# A helical minibinder against an mRNA interferase

A methionine at the end of a helix was the landmark of this site on an mRNA interferase from Hyphomicrobiales. It lay in a largely nonpolar surface bordered by charged residues, against which an 82-residue minibinder was modelled. All structures and binding effects described here were computed, not measured.

Target sequence: MTTTTPAEKRFEPGEVYWVDLDPVVGSEQGGRRPVLILSDESLHRISGRILVCPITSNRQFWPTKVIIPPGCVVSGALLTDQARMLDRARARRYIGRLPDDLTVRVKHRIAAYMGIAPTLEPEAP

Starting binder: GVVEKIKELLELAVENSPEIPNEESFKKDKKIGRKLVKLAKEAKEKGLKKEVIELVLKFIDKYGDNFFVAVIFYAIILFLNN

Folding the sequences together gives this model.
């Protein structure tokens, strides 16, 4: 059931979508996979893009993975070192939302990699 | 000017960022990220917000699949819009 046009849909941080990803050579399979939306309308409106964090079903430990707790709309791990920009039209199907504290933790970890944590923290406007 | 300094740092960041981040690239990315945030603040104070956003969007169009580009450029857009 498709009730919204992906190019005009508002995306919110914490939402999970099925997206088409280009094949990734090495440790990741390409194709369709779930992603966590990290960005808000400040990016989406002016760029037509979304910042996403891919989700893998492989829960084996790796230093940059954030494990998704049981009972969420998806299971697996967030690949916090593989965040990237996608054209918003590539978001095919809404799956649900992850807990806000998990989304904040993911954004904080990514920001810490880049020395920009104050900029990406949700408490500052 | 400040916009040209931002452009030079963005070019340097793209040139020095591997496809897959590692410990060394995170260290370099932190240094460049801090400089970019400072320069973005200066640009905003000088009324050059639109010039920096336009520049950043061009880099996103070319390099948005790169982890460093995706994260740093979003942070700059957030900073400039707040």

The binder's second and fourth helices met around that methionine, the target's M114, while D61 in its third helix formed a salt bridge with the target's R49. Each mutant of the binder was compared with the parent, the best design up to that point.

## I72K

According to the model, I72K likely diminished binding. In the parent, I72 of helix 4 rested against the target's I116. The mutant could not be placed reliably on the target, so its contacts were unknown, but a charge beside a nonpolar partner was a plausible cost.

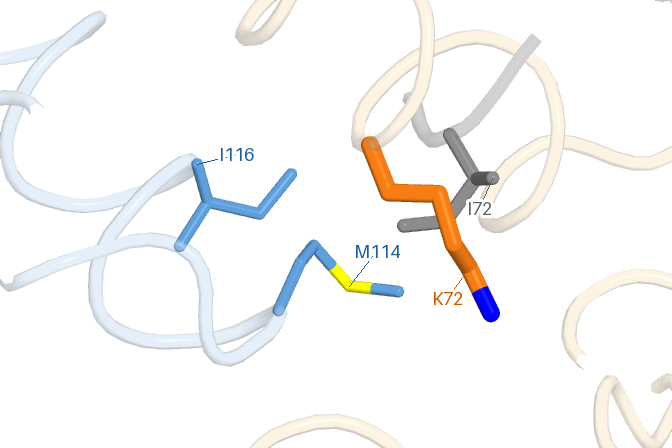
I72K near the target's M114 and I116, with the old side chain in gray, the new one in orange and target residues in blue. Dashes in these pictures mark polar contacts in a single prediction; the text goes by what most predictions agree on, which may be fewer bonds.

## L78K and F79I

With L78K and F79I in place, the target was predicted to be engaged far better, and this mutant became the parent. In helix 4, position 78 traded nonpolar contact with the target's L120 for a salt bridge to its D40, and I79 settled against the target's T119, which F79 had only grazed. The binder's Y74 also gained a hydrogen bond to D40, and its V37 reached the target's I116. Charge pairing and closer fit may both have helped, but this mutant did not separate them.

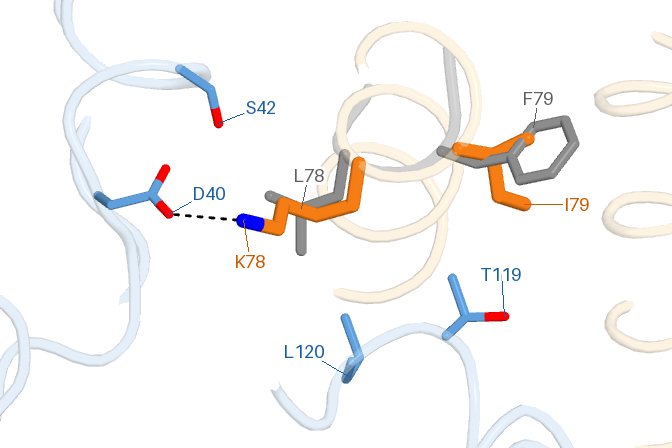
L78K and F79I beside the target's D40, S42, T119 and L120.

## K30V and I79L

The computed verdict on K30V with I79L was a large loss. In helix 2, K30 had lain along the target's Y113 and M114, whereas the shorter valine met M114 and G115. At binder position 79, leucine failed to hold the target's T119. Either loss of packing could have been responsible, and neither edit was kept.

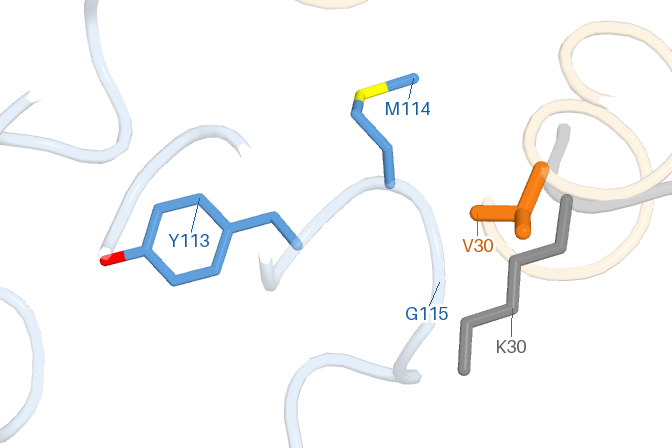
K30V near the target's Y113, M114 and G115, with the old binder laid onto the new pose.

## Y74R

Y74R was assessed as probably a much worse binder. The helix 4 tyrosine had fitted against the target's S39, L43, L51 and L120 and hydrogen-bonded to D40, including its backbone. Arginine kept much of the packing but lost L120 and the hydrogen bonds, and it came close to the target's K107. Repulsion between the positive charges probably contributed.

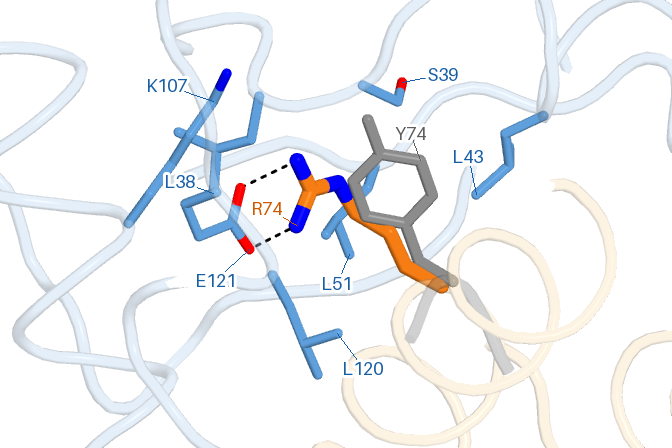
Y74R among target residues including S39, L43, L51, K107 and L120.

## F26R

Once F26R was made, the modelled interaction was strengthened, and the edit was carried forward. The helix 2 phenylalanine had leaned on the target's Y113. Arginine preserved that contact and added a salt bridge to the target's D81. Its long side chain and flat, charged tip apparently suited a spot offering both an aromatic ring and a carboxylate. A close approach between the binder's D65 and the target's D22 also disappeared.

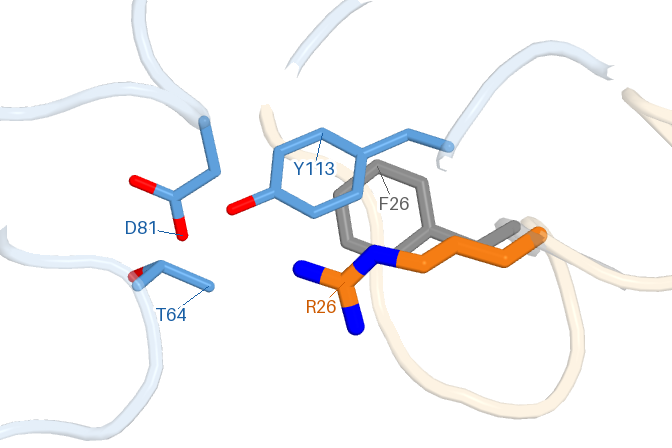
F26R beside the target's T64, D81 and Y113.

## I53M

The model suggested that I53M weakened binding. Both side chains reached from helix 3 to the target's I46, so the local contacts did not explain the result. Elsewhere, the binder's L57 gained contact with I46, while its F73 drew away from the target's L43, S47 and M85.

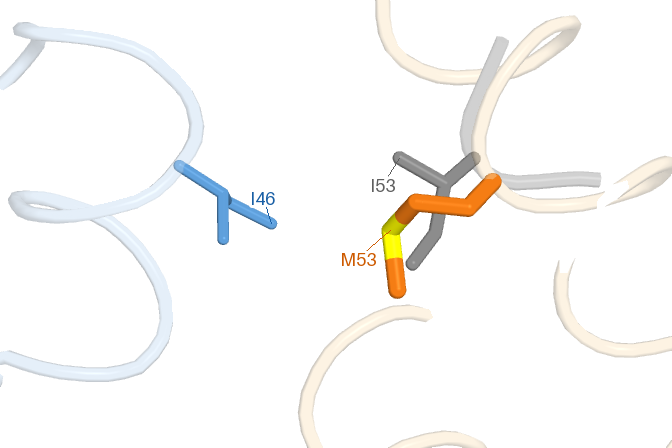
I53M next to the target's I46.

## F67I

With F67I, the binder was expected to hold the target far less well than the parent did. The helix 4 ring had spanned the target's D81, A83, I110, Y113 and M114. Isoleucine no longer reached I110 or Y113, and the binder's I20 lost touch with the target's Q82. The smaller, branched side chain seemed unable to fill the space, despite being hydrophobic.

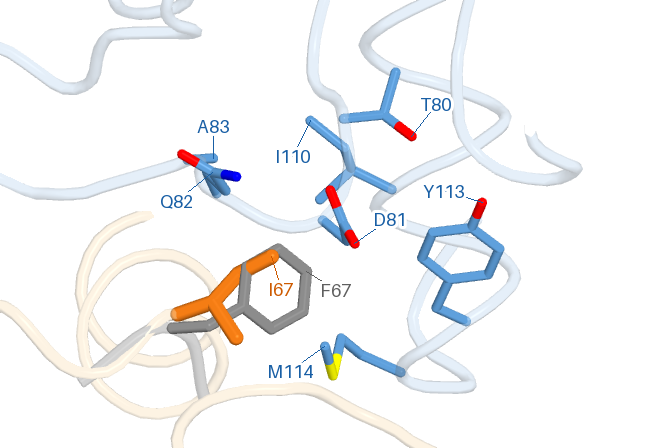
F67I among target residues including D81, A83, I110, Y113 and M114.

## K78F

For K78F, the predicted verdict was a loss. Phenylalanine gave up the salt bridge from helix 4 to the target's D40 and merely brushed that residue, S42, T119, E121 and P122. The binder's Y74 also lost its hydrogen bond to the D40 backbone. This single edit supported the inference that a positive charge was useful at this polar edge.

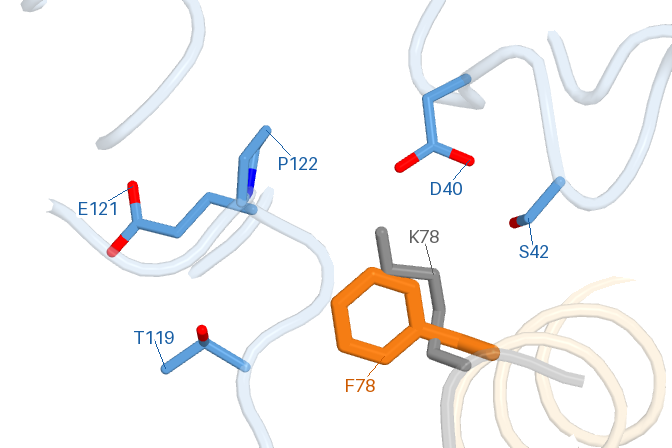
K78F near the target's D40, S42, T119, E121 and P122.

## A70L

A70L was marked by the calculation as probably a far poorer binder. The alanine's methyl group, on helix 4, had sat against the target's R84. No dependable arrangement of the complex emerged with leucine, possibly because the helix ran too close to this target strand to admit more bulk.

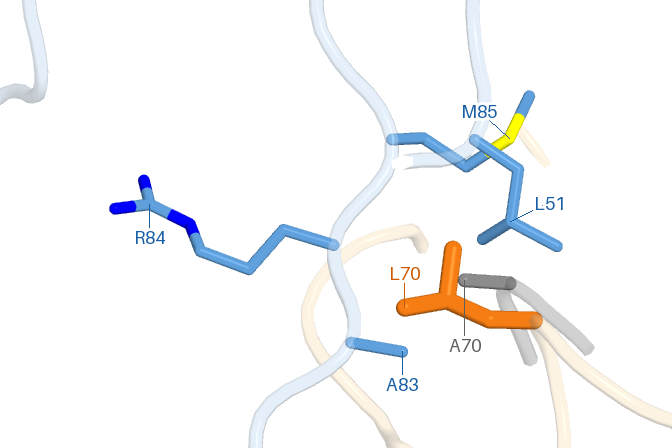
A70L beside the target's L51, A83, R84 and M85.

## I72V and I79V

Once I72V and I79V were made, the predicted interaction was undermined. Each edit removed a carbon from a helix 4 side chain. Position 72 went from resting on the target's I116 to skimming its M114, and position 79 lost its hold on the target's T119. Shorter reach was a reasonable explanation, although the cost could not be assigned to either edit.

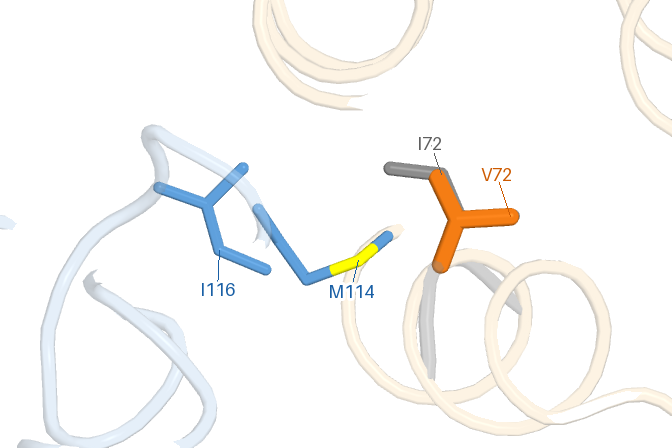
I72V near the target's M114 and I116.

## E54K

By the model's account, E54K likely had no effect on binding, and the parent was retained. Neither residue at this helix 3 position made lasting contact with the target, which probably explained the tolerance of a charge reversal. The binder's F73 again lost its target contacts, this time without evident penalty.

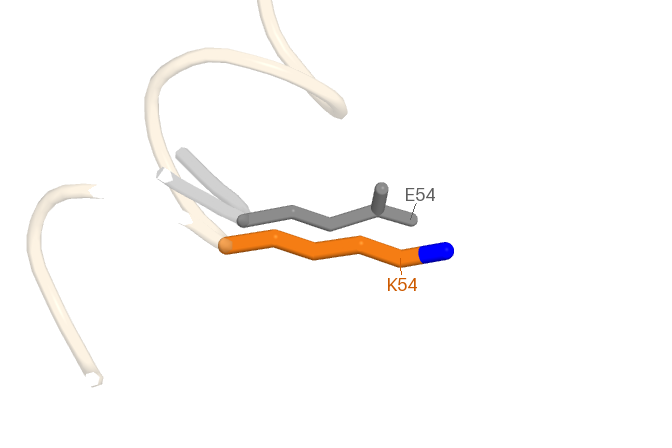
E54K, with no target residue close enough to be drawn.

## A70M and V71D

With A70M and V71D in place, computed engagement was far worse than the parent's. These helix 4 neighbours had faced the target, A70 against its R84 and V71 against its I110 and M114. The mutant gave no trustworthy binding geometry. Crowding by methionine, burial of aspartate against a nonpolar surface, or both could have accounted for the loss.

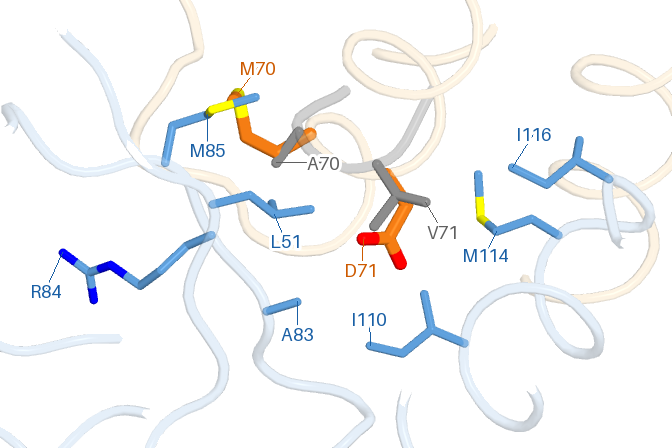
A70M and V71D laid onto the parent's pose, near target residues including R84, M85, I110 and M114.

## G64I

G64I came out as a predicted loss. The glycine, in the loop before helix 4, had formed a backbone-to-backbone hydrogen bond with the target's M85. Isoleucine touched the target's R49 and M85 but lost that bond. Glycine adopts backbone angles that branched residues resist, and this freedom may have allowed the pairing.

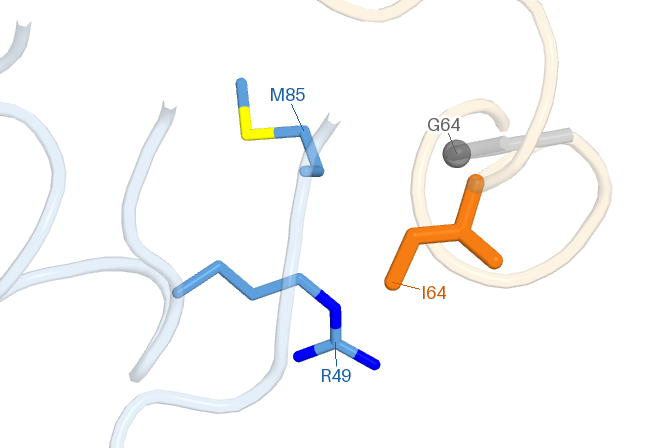
G64I beside the target's R49 and M85.

## Y74E

Y74E was modelled as probably a neutral change and was not carried forward. Glutamate lost the tyrosine's hydrogen bonds to the target's D40 but stayed against L43 and L51, adding a salt bridge to the target's K107 and a hydrogen bond to its T119. The new bonds appeared to offset the old, and K107 offered a reason why an acid was tolerated where arginine was not.

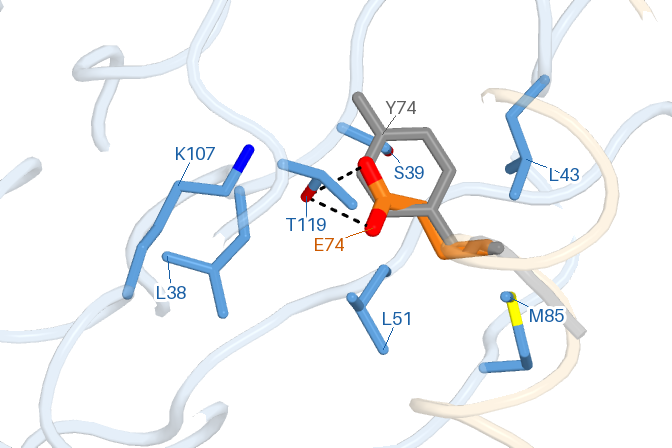
Y74E among target residues including L43, L51, K107 and T119.

## I20K

After I20K, the computed interaction was weaker. The isoleucine, in a binder loop, had rested on the target's Q82, whereas lysine found no stable partner. The binder's R26 also slipped from the target's Y113, suggesting that this loop contact helped to seat the nearby helix.

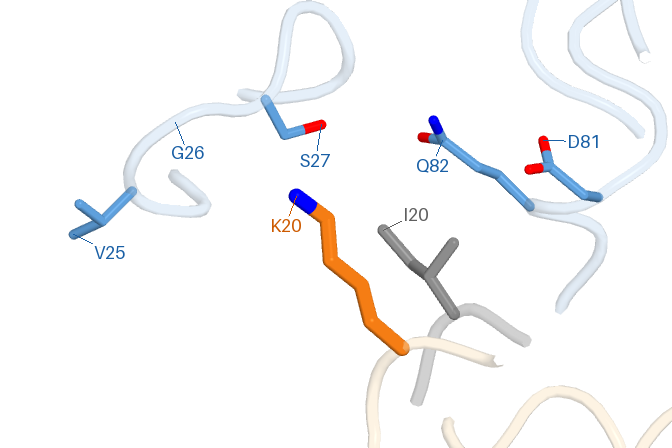
I20K near the target's V25, G26, S27, D81 and Q82.

## K30W

The prediction for K30W was that it likely reduced binding. Like valine at this helix 2 position, tryptophan met the target's M114 and G115 but lost Y113. Lysine's slender, flexible chain may have followed this surface better than either a short branch or a broad ring.

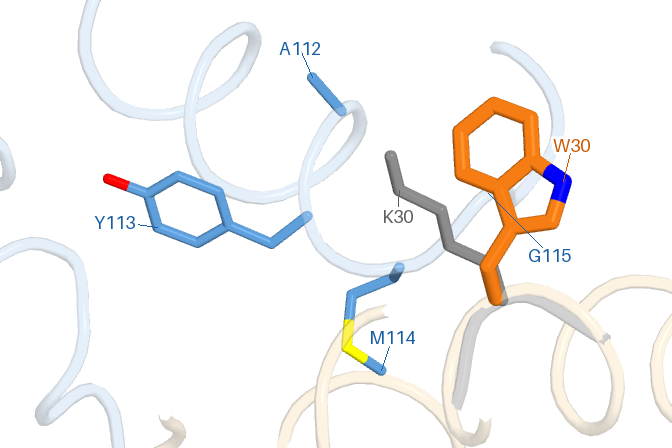
K30W beside the target's A112, Y113, M114 and G115.

## F73I

With F73I in place, the target was predicted to be engaged better than by the parent, and the edit was kept. The helix 4 phenylalanine had touched the target's L43, S47 and M85, though these contacts had lapsed in several mutants. Isoleucine made no persistent contact with the target, and the binder's I79 lost the target's T119. The contacts did not explain the gain.

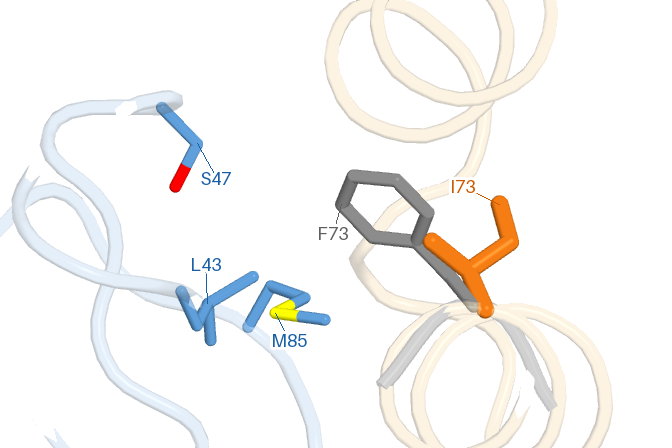
F73I near the target's L43, S47 and M85.

## The design with F26R, F73I, L78K and F79I

The last mutant was the best overall. It had a confidently modelled interface and was predicted to bind far better than the starting design.

Final binder: GVVEKIKELLELAVENSPEIPNEESRKKDKKIGRKLVKLAKEAKEKGLKKEVIELVLKFIDKYGDNFFVAVIIYAIIKILNN

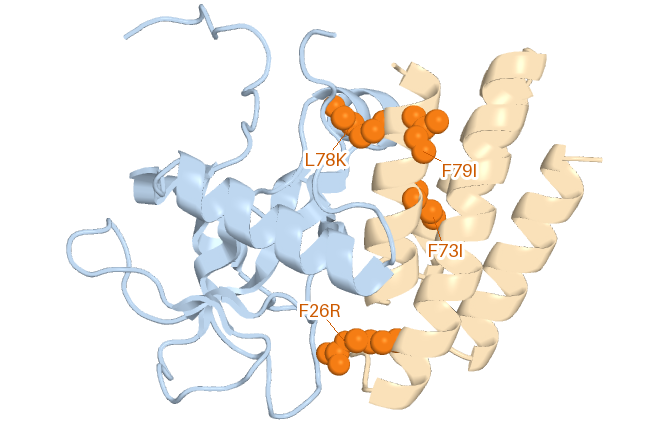
The final complex, with the target in pale blue, the binder in pale orange and the side chains that differ from the start as orange spheres.

## What the target wanted from a binder

The predictions favored a closely fitted nonpolar core on binder helix 4: a broad ring at F67 with V71 and I72 around the target's M114, and a small A70 against its R84. Binder position 74 accepted tyrosine, bonded to the target's D40, or glutamate, paired with its K107. At position 73, isoleucine was preferred to phenylalanine for reasons that remained unclear.

Around that core, they favored positive binder residues near target acids, K78 by D40 and R26 by D81, although the final model retained only R26's contact with the target's Y113. They also favored keeping the binder's G64 for backbone pairing, its flexible K30, and its isoleucines at 20 and 53. The changes to avoid in the binder were added bulk at 64 or 70, a smaller side chain at 67, charge at the packing positions 20, 72 and probably 71, and a positive residue at 74 facing the target's K107.